Interviewer: The target is the autoinducer 2-degrading protein LsrG from Thalassoglobus, possibly just one domain of it: MFIVTVNFKAKPDKIEEFREAILFQAKSSRDNEAGCQQFDVVISQDDPSRFFVYEIYDDAAAFEVHKNSPHSAITGERVPDLIEERDLQIWTKIDG

The starting design is an antibody Fv: VH: QVQLVQSGAEVKKPGASVKLSCKASGFSFRYSYISWVRQAPGQGLEWMGEIDLGDGETNYAQKFQGRVTITADTSTSTAYMELSSLRSEDTAVYYCARRPGFKDRETNDTRGIGFSSWGQGTLVTVSS VL: DIQMTQSPSSLSASVGDKVTITCHASQGISFYLAWYQQKPGKAPKPLIYAASALQSGVPSRFSGGGSGADYTLTISSLQPEDFATYYCQQSYSEPFTFGQGTKVEIK

The predicted pose of the binder on its target:
């Protein structure tokens, strides 16, 4: 399994717009990518500007399909101006 | 409001260098690239290269590798393009353009979306 | 390098006409396709990104479509201000290449 995590900090005045953008991405990936097993978006209990995204793909090729999708291109245009921080990390599941 | 304001027109002799500036405002500096694109008189658009404003890394079109240098000064929000060993075929309008985007440290993927904002252009004339 | 080929190179049209410009990439570019409008002496103006998404402030008479290697720009009812040169550009792989342009002229 190919696991991706992303930490975001939205700009204070852009939180709602960022929320809409990332939820669009999550739904689009879950609905339209056969290789997307899971796409969760969660908000920090302490800071409403902080979001964590947990994504599971079949393999690296499925993540490549995700990056090449039309909804990912739309998100890639919208998100950079809505955030202060982004940190993407890639993981391998060791118990499967 | 995204704005890209470029330095004024230049006239140069063959063999000289030119350094153009592009002052940027109104966007997320960390998640942006500044590209340089030129257009010779009556011709189409030609991508020269870009700089990632987040980490200072550059990528150049192979045609310009070794002659072009793109830099940025984050404290003044200004990108620069220097083109050396000028020839008459380098006569063109030079544009800076911003494209939003991310670079992931692990994948180093710079695949992007188009240029959302353009500078007004700078004419460089190279004549003997 | 990915080569971008526009068709036609020029066209003549009247106000109110529907105009379609095509852009062919030498390989698939996965919707990383933009359209620009350029008038003489001016910088290119962004119209479309991600093949079909309108840039902010662009009139709804402009639309983009296509997939894979083949894309279109459509102007549903040409207006006087739409006489210009149009460029496609791929942003899938560096160098980010442009089509040669399509000049739309008044008939």
């Amino acid at each position: 399994m190919f696991i991706v995590t992303v930490n975001f900090k939205a700009k204070p005045d852009k939180i709602e717009e960022f929320r809409e953008a990332i939820l669009f991405q999550a739904k689009s990936s879950r609905d339209n990518e056969a290789g997307c097993q899971q796409f969760d978006v969660v908000i920090s209990q302490d800071d409403p500007s902080r979001f964590f995204v947990y994504e599971i793909y079949d393999d690296a090729a499925a993540f490549e399909v995700h990056k090449n999708s039309p909804h990912s291109a739309i998100t890639g245009e919208r998100v950079p101006d809505l955030i202060e921080e982004r940190d993407l990390q890639i993981w391998t599941k060791i118990d499967g | 409001q995204v704005q890209l304001v470029q330095s004024g027109a230049e006239v140069k002799k063959p063999g000289a260098s030119v350094k153009l500036s592009c002052k940027a405002s109104g966007f997320s500096f960390r998640y942006s690239y500044i590209s340089w694109v030129r257009q010779a008189p009556g011709q189409g658009l030609e991508w020269m290269g870009e700089i990632d404003l987040g980490d200072g890394e550059t990528n150049y079109a192979q045609k310009f590798q070794g002659r072009v240098t793109i830099t940025a000064d984050t404290s003044t929000s200004t990108a620069y393009m220097e083109l050396s060993s000028l020839r008459s075929e380098d006569t063109a309008v030079y544009y800076c353009a911003r494209r939003p985007g991310f670079k992931d440290r692990e994948t180093n993927d710079t695949r992007g979306i188009g240029f959302s904002s353009w500078g007004q252009g700078t004419l460089v004339t190279v004549s003997s | 390098d990915i080569q971008m080929t526009q068709s036609p190179s020029s066209l003549s049209a009247s106000v109110g006409d529907k105009v379609t410009i095509t852009c062919h990439a030498s390989q698939g570019i996965s919707f990383y396709l933009a359209w620009y409008q350029q008038k003489p002496g001016k910088a290119p103006k962004p119209l479309i990104y991600a093949a079909s998404a309108l840039q902010s402030g662009v009139p709804s008479r402009f639309s983009g479509g296509g997939s894979g290697a083949d894309y279109t720009l459509t102007i549903s009812s040409l207006q006087p201000e739409d006489f210009a040169t149009y460029y496609c550009q791929q942003s899938y792989s560096e160098p980010f290449t442009f089509g040669q342009g399509t000049k739309v002229e008044i008939k």

How does it sit?

Designer: It lies across a helical stretch of the target and the neighbouring strand. CDR-H3 reaches from the target's E64 to I90, VH Y31 rests against the strand, and VL covers the helical side. Antibody residues are labelled VH or VL and numbered sequentially along each chain; all others are the target's. Every structure and binding outcome here is computed, not measured.

Interviewer: Does D to T at VH position 109 improve or worsen binding?

Designer: It is predicted to improve it, and this mutant becomes the parent. VH D109 forms a salt bridge with K67, whereas threonine makes no steady contact. VH R105 also loses its bridge to D87, while VH I113 gains packing on G76. The contacts don't readily explain the gain.

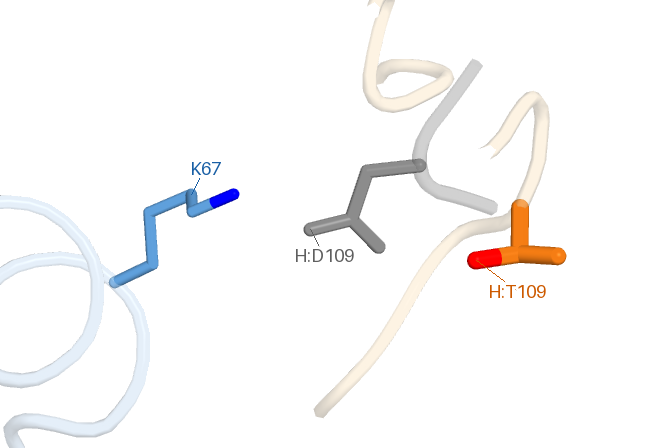
D to T at VH position 109 near K67, with the old side chain gray, the new one orange and target residues blue. Throughout, dashed lines are the polar contacts of just the one model drawn; the text follows the consensus of the predictions, so the two can differ.

Interviewer: Does affinity rise or fall with F to Y at VH position 102, R to I at VH position 105 and Y to I at VL position 49?

Designer: Predicted affinity falls sharply, with no reliable pose. In the parent, VH F102 sits against V79, P80, I83 and R86, VH R105 touches L88 and I90, and VL Y49 covers I74 and E77. Any of the three mutations could be responsible.

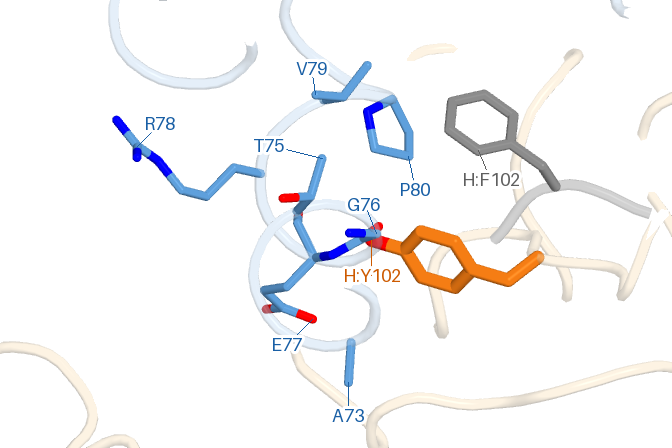
F to Y at VH position 102, laid onto the parent's pose near E77, V79 and P80.

Interviewer: Would R to Y at VH position 98, with Y to F at VL position 49, tighten or loosen the grip?

Designer: Loosen it greatly, the prediction says, leaving the placement uncertain. Tyrosine cannot reproduce the salt bridge from VH R98 to D81, while phenylalanine keeps a ring for I74 and E77. I suspect the lost charge, though it isn't isolated.

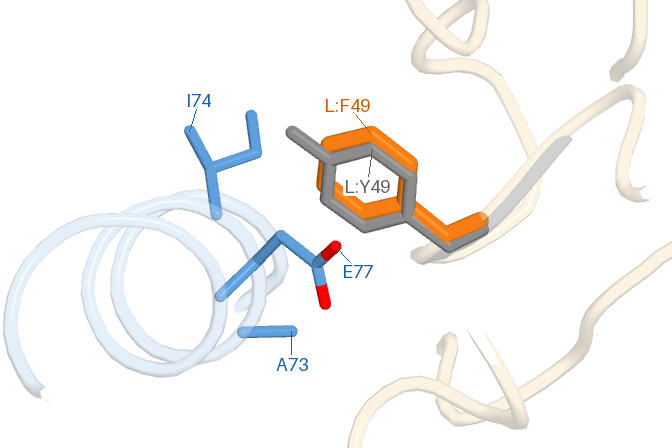
Y to F at VL position 49, overlaid on the parent's pose beside A73, I74 and E77.

Interviewer: Is Y to H at VH position 31, with Y to S at VL position 49, a gain-of-binding mutant?

Designer: No, it is predicted to lose binding, and its pose is unsettled. VH Y31 normally lies against P80, I83 and R86, hydrogen bonding to the R86 backbone. Both replacements are smaller and more polar, so they may cover the target less well.

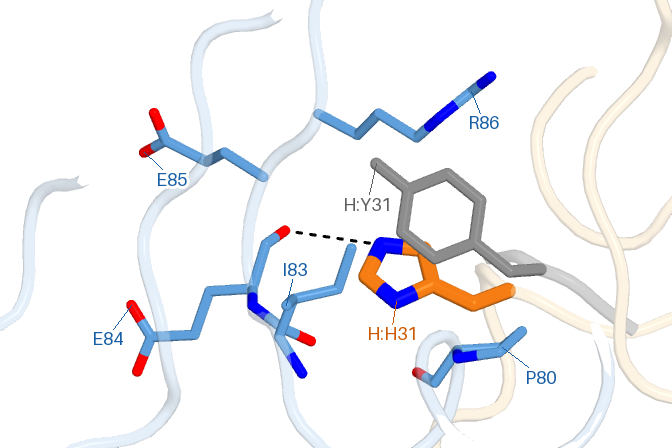
Y to H at VH position 31, with P80, I83 and R86.

Interviewer: Does affinity improve with Y to Q at VH position 31, A to K at VL position 53 and Q to N at VL position 55?

Designer: No, modelled affinity drops steeply, and no dependable pose emerges. VL A53 and VL Q55 only graze I74 and E77 in the parent. Losing the VH ring could matter, but so could adding a long, charged lysine.

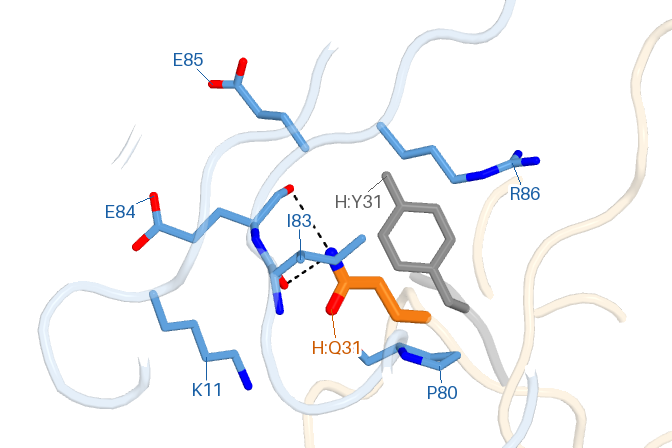
Y to Q at VH position 31, beside P80 and I83 through R86.

Interviewer: With E to Q at VH position 106 and F to M at VL position 31, is binding tightened or loosened?

Designer: Seemingly neither, by the prediction, so the parent stays. Glutamine settles against I90, which glutamate only brushes, while methionine gives up most of phenylalanine's contact with P70. The effects may cancel, or both may be small.

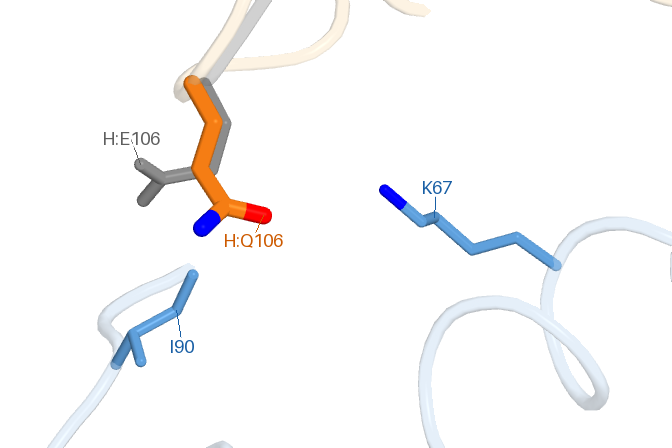
E to Q at VH position 106, with K67 and I90.

Interviewer: Is binding better or worse with Y to P at VH position 31, S to R at VL position 30 and Y to F at VL position 32?

Designer: Far worse in the model, with no trustworthy pose. Proline removes the VH ring and constrains the backbone. Arginine puts bulk where VL S30 meets N68, and phenylalanine lacks the hydroxyl that links VL Y32 to the K67 backbone. I can't apportion the blame.

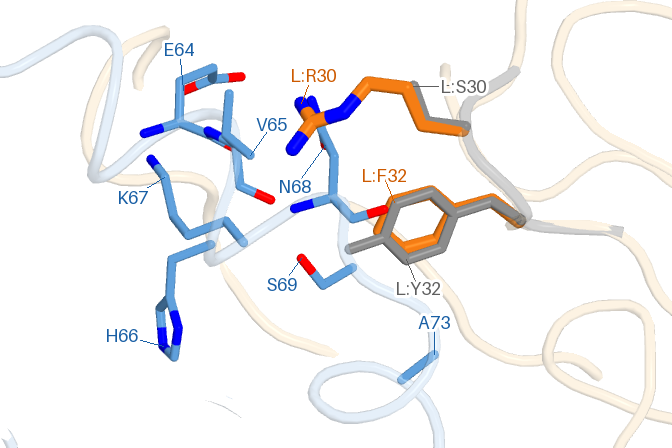
Y to F at VL position 32 and S to R at VL position 30, laid onto the parent's pose near K67, N68 and A73.

Interviewer: Does Y to F at VH position 31, with P to K at VH position 100, gain or lose affinity?

Designer: It gains predicted affinity and becomes the parent. Phenylalanine drops the hydrogen bond but packs against P80, I83, E85 and R86. Lysine keeps proline's contacts with E77 and P80, adding salt bridges to E77 and D81 and a hydrogen bond to the E77 backbone. A positive charge plausibly suits that acidic pair.

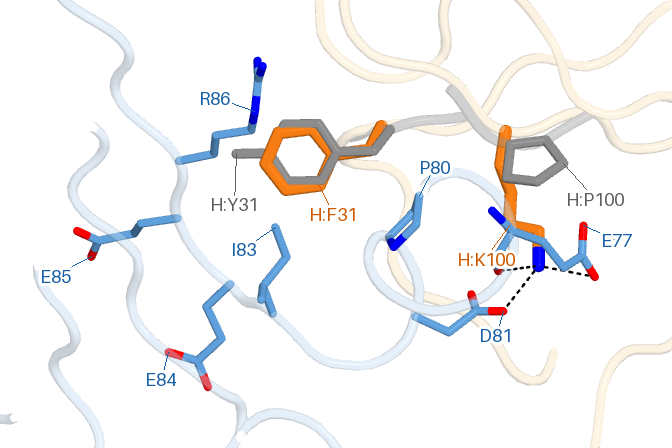
Y to F at VH position 31 and P to K at VH position 100, with E77, P80, D81 and R86.

Interviewer: Would F to Y at VH position 31, E to F at VH position 106 and T to D at VH position 109 tighten the grip or loosen it?

Designer: Likely neither; the prediction is about level, and the parent stays. Tyrosine regains its hydrogen bond but packs less widely. VH F106 spreads over L88, Q89 and I90. VH D109 bridges to K67 again as VH D104 lets go of it. Gains and losses may offset each other.

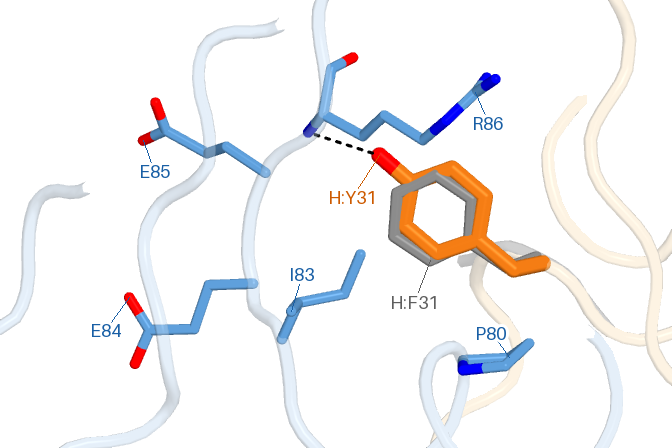
F to Y at VH position 31, alongside P80, I83 and R86.

Interviewer: Should F to P at VH position 102, D to I at VH position 104 and S to T at VL position 30 count as a gain?

Designer: No, a large loss is predicted, without a convincing pose. The mutant gives up the ring against V79, P80 and I83, and the charge that pairs VH D104 with K67. Threonine near N68 looks milder, but nothing separates the three.

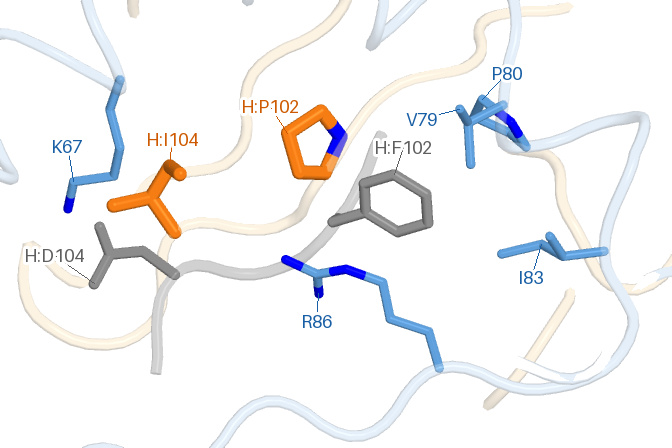
F to P at VH position 102 and D to I at VH position 104, overlaid on the parent's pose with K67, P80, I83 and R86.

Interviewer: Does F to Y at VH position 31 improve affinity by itself?

Designer: No, computed affinity is about steady, so we keep phenylalanine. Tyrosine trades packing on P80, E85 and R86 for the hydrogen bond to the R86 backbone. Since either ring serves, the earlier gain probably comes from VH K100.

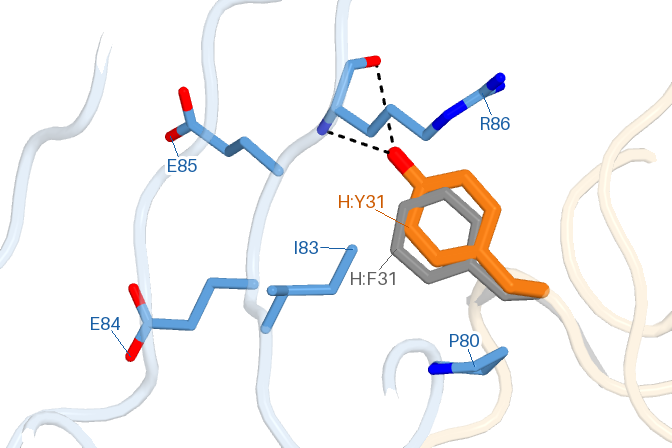
F to Y at VH position 31, facing P80 and I83 through R86.

Interviewer: With E to F at VH position 106, Y to W at VL position 32 and Y to F at VL position 49, is binding tightened or loosened?

Designer: Tightened, by the look of the prediction, making this the parent. VH F106 covers the hydrophobic L88 and I90, and its backbone hydrogen bonds to K67. VL W32 stays on A73 and hydrogen bonds to N68 instead of K67. VL F49 touches I74 as well as E77. Nearby, VL F31 gains contact with N68 and S69, and VL Q55 bonds to E77. No single mutation can take the credit.

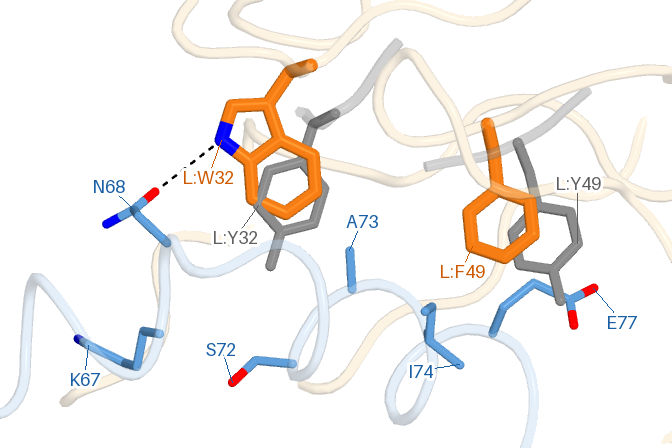
Y to W at VL position 32 and Y to F at VL position 49, with N68, A73, I74 and E77.

Interviewer: Do R to N at VH position 30, F to L at VH position 106 and A to G at VL position 53 help or hurt?

Designer: Together they hurt predicted binding. Asparagine loses arginine's hydrogen bond to the E84 backbone, leucine leaves L88 and hardly reaches I90, and glycine loses a faint touch on I74. All three are smaller, so lost reach is a plausible cause.

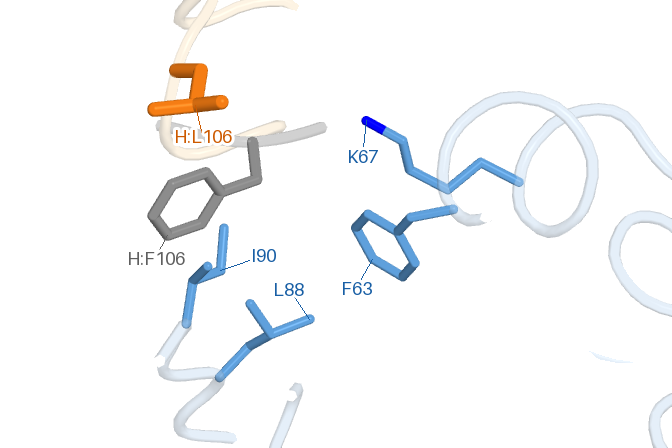
F to L at VH position 106, with F63, K67, L88 and I90.

Interviewer: Is affinity gained or lost with F to Y at VH position 31 and F to R at VH position 102?

Designer: A great deal of predicted affinity is lost. Tyrosine keeps most of the packing and is neutral in the earlier parent, which points to arginine. It abandons the nonpolar patch of V79, P80 and I83 and puts a positive charge near R86, where repulsion is likely.

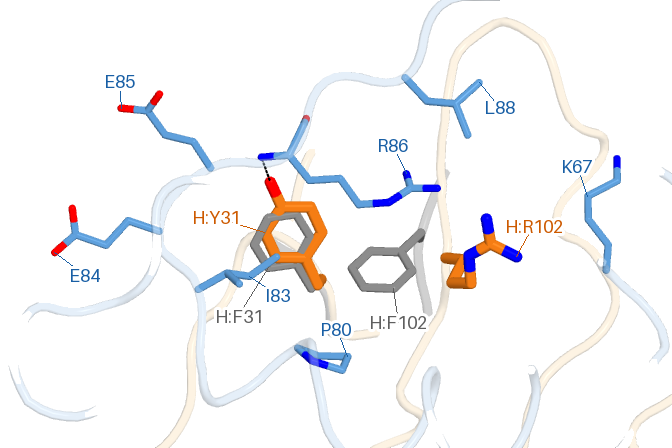
F to Y at VH position 31 and F to R at VH position 102, with P80, I83 and R86.

Interviewer: Would F to Q at VL position 49 tighten or loosen the grip?

Designer: It is expected to loosen it greatly. Glutamine makes no steady contact where the ring rests on I74 and E77. VL F31 also slips off N68 and S69, and VH F106 off L88, suggesting that this framework residue helps seat the whole antibody.

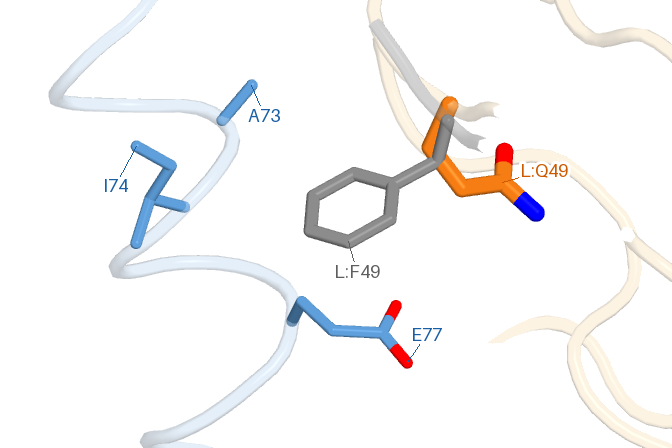
F to Q at VL position 49, beside A73, I74 and E77.

Interviewer: Which design comes out best?

Designer: The current parent, predicted to bind far better than the start, with a confident interface. It carries VH F31, K100, F106 and T109, plus VL W32 and F49: VH: QVQLVQSGAEVKKPGASVKLSCKASGFSFRFSYISWVRQAPGQGLEWMGEIDLGDGETNYAQKFQGRVTITADTSTSTAYMELSSLRSEDTAVYYCARRKGFKDRFTNTTRGIGFSSWGQGTLVTVSS VL: DIQMTQSPSSLSASVGDKVTITCHASQGISFWLAWYQQKPGKAPKPLIFAASALQSGVPSRFSGGGSGADYTLTISSLQPEDFATYYCQQSYSEPFTFGQGTKVEIK

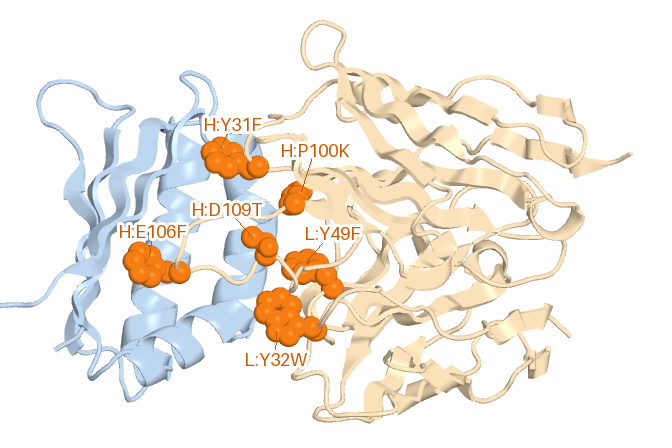
The final complex, with the target pale blue, the antibody pale orange and side chains that differ from the start as orange spheres.

Interviewer: What does this target want from a binder?

Designer: The predictions favor aromatic rings on its nonpolar patches and positive charge at its acidic pair. That means VH F102 on V79, P80 and I83, phenylalanine or tyrosine at VH position 31 beside it, and a ring at VL position 49 over I74 and E77. VH K100 pairs with E77 and D81, and VH R98 with D81. VH F106 on L88 and I90 and VL W32 at N68 and A73 are favored too, though only tested alongside other mutations. The predictions argue against swapping those rings for smaller or polar side chains, placing positive charge beside R86, or assuming every salt bridge helps: VH position 109 does better as threonine without one.